# Redesigning a minibinder for an archaeal bis(5'-nucleosyl)-tetraphosphatase

The target is bis(5'-nucleosyl)-tetraphosphatase [asymmetrical] from Archaea, possibly just one domain of it.

Target sequence: MLFALRERPSTFASSRHDHQGDRAGRRMETSCGVVLVNCGTVLLLQYPQGHWDLPKGHVEDSDADHMATVRRELHEETGIVDLKFVGGFAYRTSYSYHHKGKRRDKEVHWYLGETDEITVQLSKEHRGYLWLPWDQALEFVTHDETRGVLHAALGAAPHLA

Starting binder: MKEFKELETDKYKAKYKRLKKGKNVADIISKDGTKQIKAAFKDGSEKKTKKELKKILKKLEKQ

A model of the two together, with the target as the first chain:
Amino acid sequence: MLFALRERPSTFASSRHDHQGDRAGRRMETSCGVVLVNCGTVLLLQYPQGHWDLPKGHVEDSDADHMATVRRELHEETGIVDLKFVGGFAYRTSYSYHHKGKRRDKEVHWYLGETDEITVQLSKEHRGYLWLPWDQALEFVTHDETRGVLHAALGAAPHLA
Amino acid sequence: MKEFKELETDKYKAKYKRLKKGKNVADIISKDGTKQIKAAFKDGSEKKTKKELKKILKKLEKQ
């Protein structure tokens, strides 16, 4: 009974009503990623298992906010530092699964940005990259939730296509 | 080593080469002239690059 949740662009987080201590068995893994656009094309990275996906990475304690996470992860993964966020776009994906009897929750906060910097210096983790038109990027991404992110970004900023 | 090699499918033409720092680059252009894709792959043999490009071209051809 798993399904991808598509949330409205809002940061209205469900509150924890009882925070007198950490609850065993509940974990939230938070990452941030970016739909990065140059001249009508979107950047995809080839991950070690061979699939294609958007740049993203885990939030770290040293990150000032989620946009800082995006800038740090993009630089680490690609060497790109020229990133201009498109204001007003923020999108959250999430899902839950069980692993060894424990529920695990994952979320990704997605942003949209532009760059004039197309040269990519891949990290050791990634096998390759593609800059490709949006319609082809939709077919290349592995996860339906990531495909949903691309659809949402295209709807918010069609002039970038 | 500066010469491009080519792969061709019904809908696409790709030119690729190995750069001296172990980077393999490719430009893929649709034959109808409407699409351009840029690709690169980490340090590997020309044979490995050709294999990865064939996978990409196969996926593009189906779309």

Every structure and binding change here is a computational prediction, not an experimental observation.

## I37→G and L60→V

What happens when two of the binder's hydrophobic residues shrink, with I37→G and L60→V? The variant scores far below the starting design. I37, on the binder's fourth strand, rests against the target's L132 and P133, while L60, on its helix, meets the target's Q136 and F140. The variant has no reliable pose, perhaps because both parts of the binder lose nonpolar surface at once.

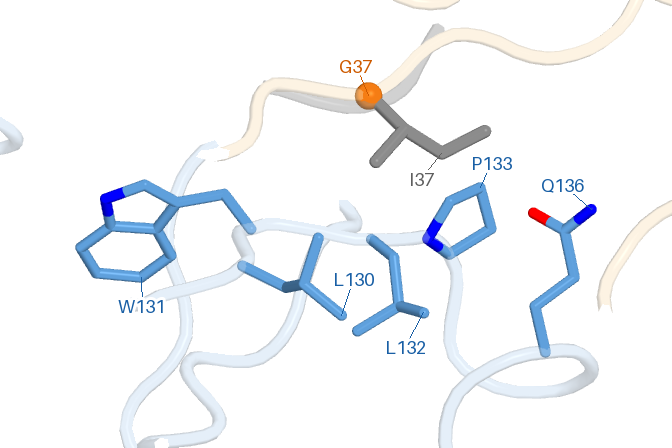
I37→G laid onto the earlier pose near target L132 and P133, with the old side chain gray, the new one orange and target residues blue. These views use one predicted model apiece and draw its polar contacts as dashes; a bond that most other predictions lack is treated as absent in the text.

## I56→S

Can the helix take I56→S? Predicted binding is much weaker. I56 lies against the target's F140, and with serine the model finds no convincing complex. A small polar side chain is probably a poor cover for that aromatic ring.

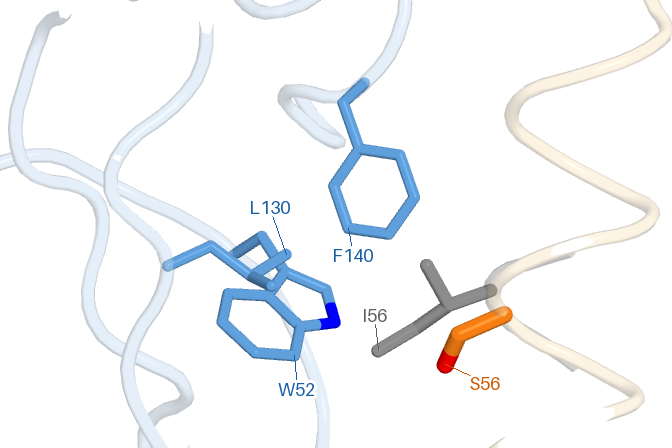
I56→S with target W52, L130 and F140.

## A39→D and E52→Q

How do A39→D and E52→Q fare together? They score far below the starting design. A39, on the fourth strand, only grazes the target's Y129 and L130, and the helix's E52 forms a salt bridge with the target's R127. No dependable pose emerges. Putting a charge beside L130 could be costly, as could neutralizing the partner of R127.

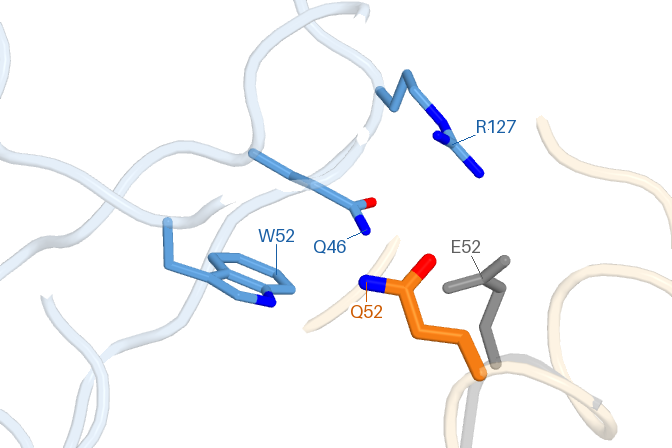
E52→Q laid onto the earlier pose, with target Q46, W52 and R127.

## K35→R

Does it matter which positive residue sits at 35, as in K35→R? It does: the variant is predicted to bind more tightly. On the fourth strand, lysine forms a salt bridge with the target's D135 and touches P133 and Q136. Arginine gives up P133, but keeps the other two contacts and adds a hydrogen bond to Q136. Its guanidinium group has several donors, which likely lets it serve both polar neighbors. This variant becomes the working design.

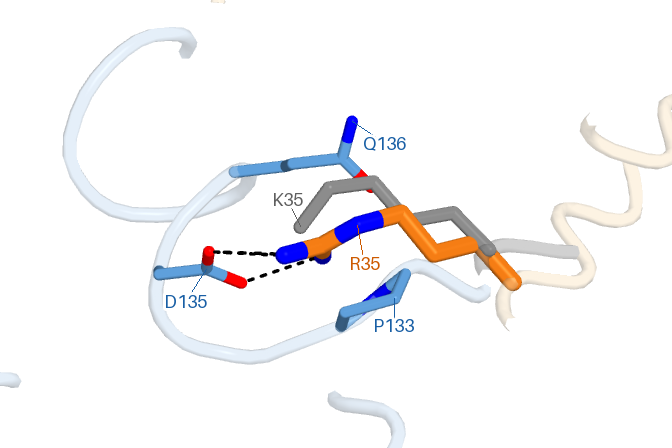
K35→R with target P133, D135 and Q136.

## A39→Y and A40→Y

What about two tyrosines, A39→Y and A40→Y? The pair is predicted to bind far worse than the working design. The binder's A40 makes a backbone hydrogen bond with the target's Y129 and nestles against it, next to the lightly touching A39. The variant cannot be placed with confidence. Two large rings may hold apart strands that need to lie close.

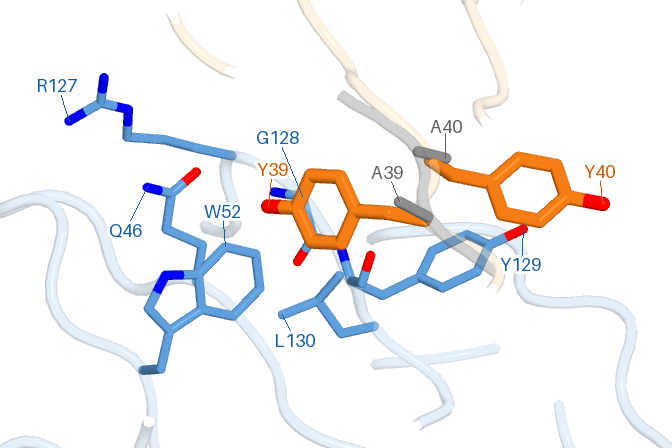
A39→Y and A40→Y laid onto the earlier pose, with target residues including G128, Y129 and L130.

## K38→P

What does K38→P do to the fourth strand? The variant scores well below the working design. K38 leans on the target's I118 and W131 and shares a backbone hydrogen bond with W131. Proline keeps both interactions with W131 but loses I118, and the binder's K59 switches its hydrogen bond from the backbone of target E139 to that of F140. Losing the lysine's reach may matter here, though these modest shifts hardly explain so large a drop.

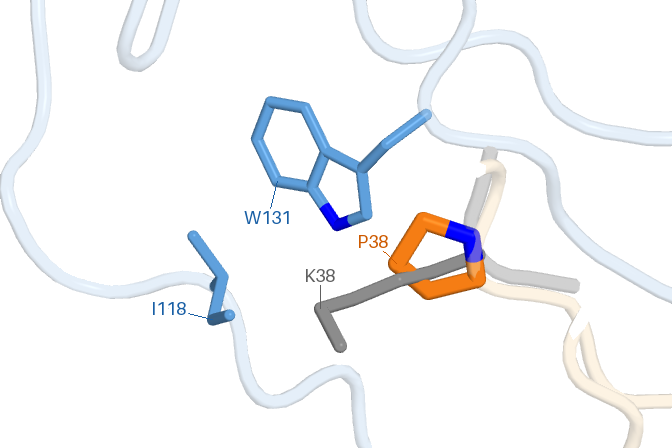
K38→P with target I118 and W131.

## Y12→K and I56→S

Does I56→S behave differently alongside Y12→K? No, predicted binding is again much weaker. Y12, on the binder's second strand, hydrogen-bonds to the target's Q136, and in the working design I56 touches both L130 and F140. The model settles on no trustworthy arrangement. Since serine at 56 is damaging alone, this says little about Y12.

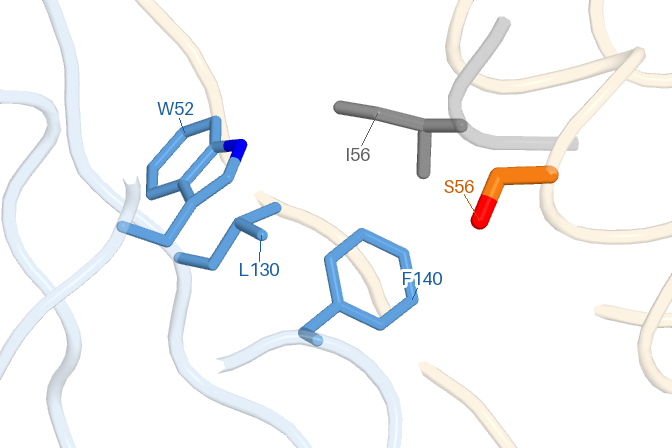
I56→S laid onto the earlier pose, with target W52, L130 and F140.

## K42→E and E52→D

How does the binder respond to K42→E with E52→D? It scores far below the working design. K42, on the fourth strand, hydrogen-bonds to the backbone of the target's S123 and pairs backbone to backbone with R127. E52 only brushes Q46 and R127 in the working design. The variant's pose is uncertain. Glutamate cannot donate a hydrogen bond to a backbone carbonyl as lysine can, which may contribute, but the shorter acid at 52 could matter too.

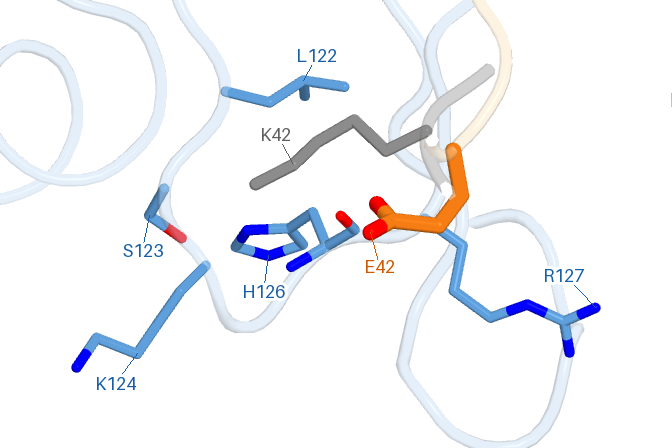
K42→E laid onto the earlier pose, with target S123, R127 and the residues around them.

## R35→K and K42→A

What follows from R35→K combined with K42→A? The variant is predicted to bind much more weakly. Lysine at 35 keeps the salt bridge to the target's D135 but drops the hydrogen bond to Q136. Alanine at 42 holds the backbone pairing with R127 and touches that residue, but loses the bond to S123. The binder's I37 and F41 also come away from the target's P133 and W52, respectively. Undoing the arginine presumably accounts for some of the loss, and freeing the S123 loop may add to it.

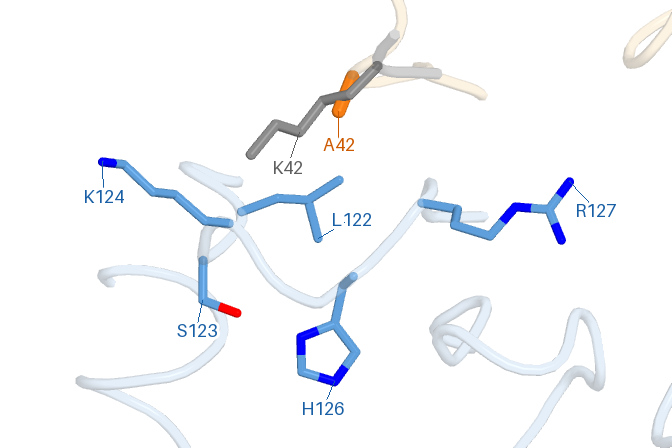
K42→A with target L122, S123, K124, H126 and R127.

## K38→Q and A39→L

Do the neighboring changes K38→Q and A39→L suit the strand? Together they score far below the working design, and the model cannot dock the variant convincingly. Glutamine replaces the lysine lying along the target's I118 and W131, while leucine adds bulk where alanine skims Y129 and L130. Crowding at 39 would fit the aspartate and tyrosine variants, though each of those also carries a second change.

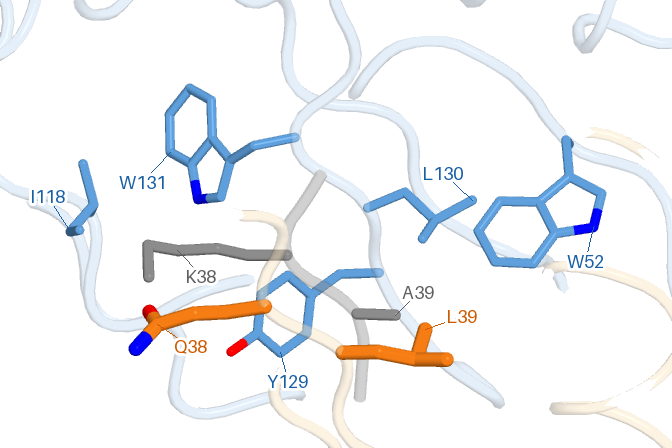
K38→Q and A39→L with target residues including I118, L130 and W131.

## I56→L and L60→F

Can the helix exchange one set of hydrophobic residues for another, with I56→L and L60→F? Predicted binding is far worse. I56 and L60 flank the target's F140, with I56 also reaching L130 and L60 reaching Q136. The replacements are just as nonpolar, yet yield no reliable complex. This suggests that shape matters at one or both positions.

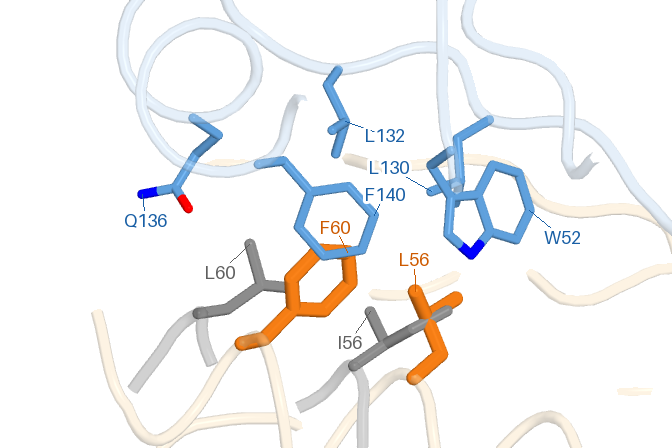
I56→L and L60→F with target residues including L130, Q136 and F140.

## A40→F

What does A40→F do on its own? It scores far below the working design. Phenylalanine keeps alanine's backbone bond and contact with the target's Y129, and even reaches L122. Elsewhere, though, the binder's K23 loses its hydrogen bond to the backbone of target V120, and K38 loses its side-chain contact with W131. The ring may fit only by pushing its surroundings out of place, so an added contact need not be a gain.

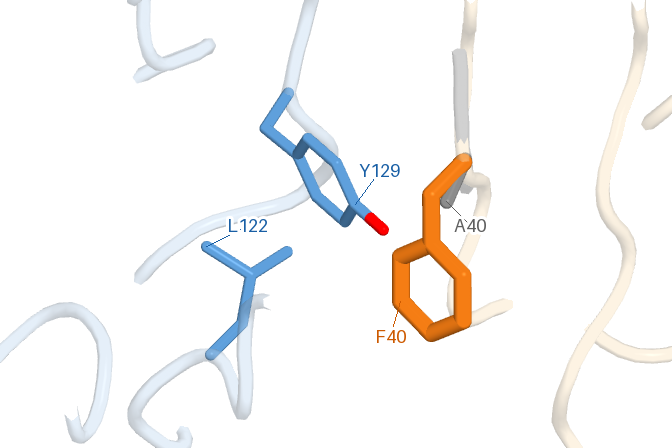
A40→F with target L122 and Y129.

## N24→Y and A39→G

Where do N24→Y and A39→G leave the binder? It is predicted to bind better than the working design. Position 24, on the third strand, makes no lasting target contact with either residue. Glycine at 39, like alanine, only grazes the target's Y129 and L130. The differences lie elsewhere: the binder's I37 gains L130, while K23 loses its bond to V120 and the K38 side chain leaves I118 and W131.

Removing a methyl group may let the strand settle differently against L130, but the contacts do not clearly explain the gain, and neither change can be credited alone. Both join R35 in the new working design.

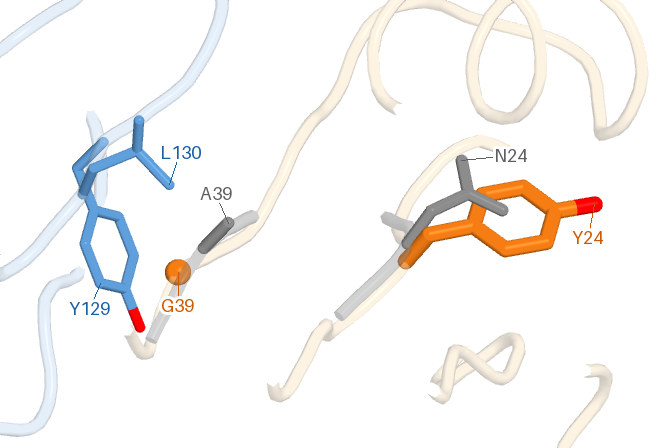
A39→G and N24→Y, with target Y129 and L130.

## A26→L and K38→P

How does K38→P fare now, paired with A26→L? The variant scores about level with the working design, which stays as it is. On the third strand, leucine just reaches the target's L130, where alanine had no steady contact. Proline keeps the backbone bond to W131 and adds a contact with it, and the binder's F41 picks up the target's G128. Proline may cost less this time because K38 has already left I118, or L26 may be compensating.

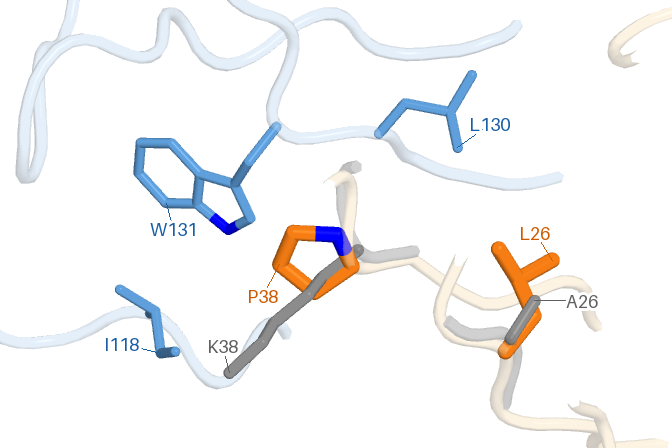
K38→P and A26→L with target I118, L130 and W131.

## I37→T and L60→V

What comes of I37→T with L60→V? The variant is predicted to bind much more weakly. Threonine keeps isoleucine's contacts with the target's L130 and L132 and gains a hydrogen bond to Q136, but loses P133. Valine still touches Q136 but no longer reaches F140. The binder's R35 and Q63 each lose an interaction with Q136 as well. One new hydrogen bond apparently cannot repay these losses.

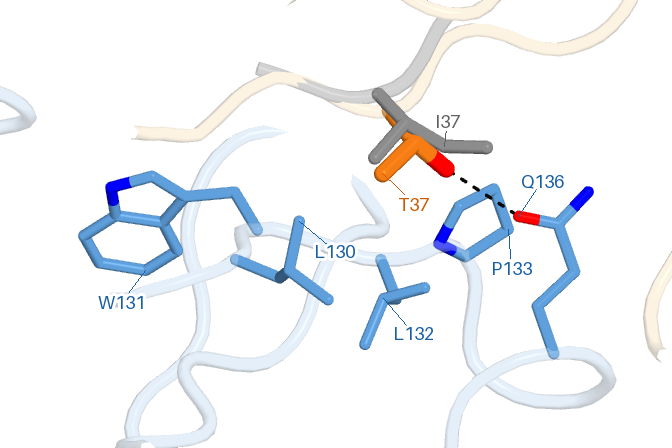
I37→T with target residues including L132, P133 and Q136.

## A40→V

Is there room for the modest enlargement A40→V? The variant scores below the working design, and is not kept. Valine retains the backbone bond and contact with the target's Y129, but the binder's I56 loses touch with L130. As with phenylalanine, extra bulk here seems to disturb contacts elsewhere, though the penalty is milder.

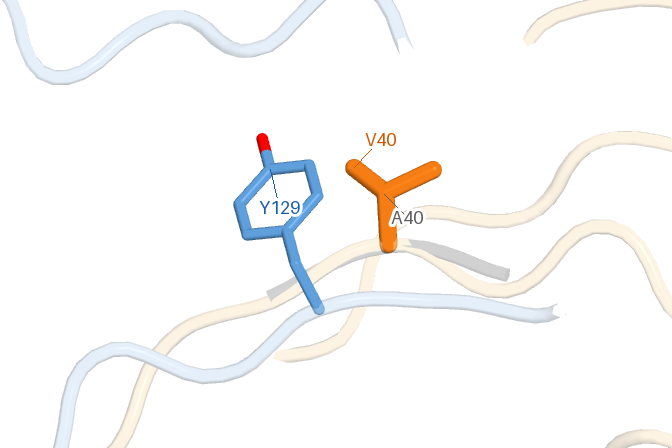
A40→V with target Y129.

## What this target wants

The best design carries N24→Y, K35→R and A39→G. It scores far above the start, and its interface is predicted with confidence.

Final binder: MKEFKELETDKYKAKYKRLKKGKYVADIISKDGTRQIKGAFKDGSEKKTKKELKKILKKLEKQ

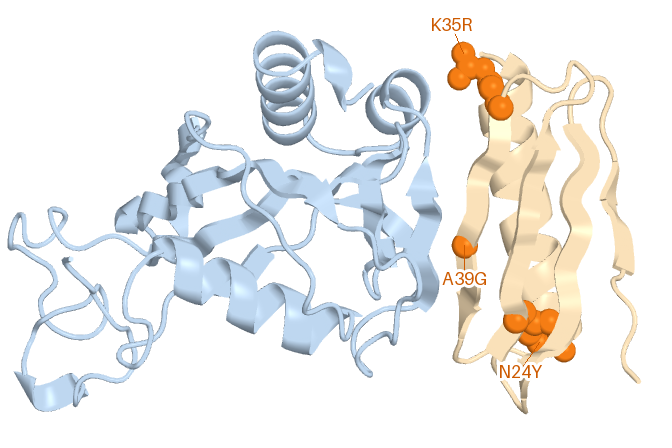
The final complex, with the target pale blue, the binder pale orange and the changed side chains as orange spheres.

The predictions favor a binder strand lying close along the target's, with backbone bonds from binder positions 38, 40 and 42 to W131, Y129 and R127. The middle of that strand does best when small. Alanine at 40 outscores valine and phenylalanine, and glycine at 39, introduced with Y24, belongs to the best design. Every variant with a larger residue at 39 scores poorly, though always with a second change. Position 38 depends on context, with proline costly in one setting and tolerated in another.

At the strand's ends, the predictions favor long, positive hydrogen-bond donors: arginine at 35 for the target's D135 and Q136, and, less certainly, lysine at 42 for the backbone of S123.

The target's nonpolar patch of L130, L132, P133 and F140 is best covered by the binder's I37, I56 and L60, with F41 against W52 nearby. The evidence is firmest at 56, since 37 and 60 change only in pairs. Around the edge, the binder's Y12 and Q63 hydrogen-bond to Q136, E52 to Q46, and K59 to the backbone of E139.

The predictions argue against adding bulk in the middle of the paired strand, removing the positive charge at 42, and shrinking, reshaping or making polar the side chains that cover the nonpolar patch.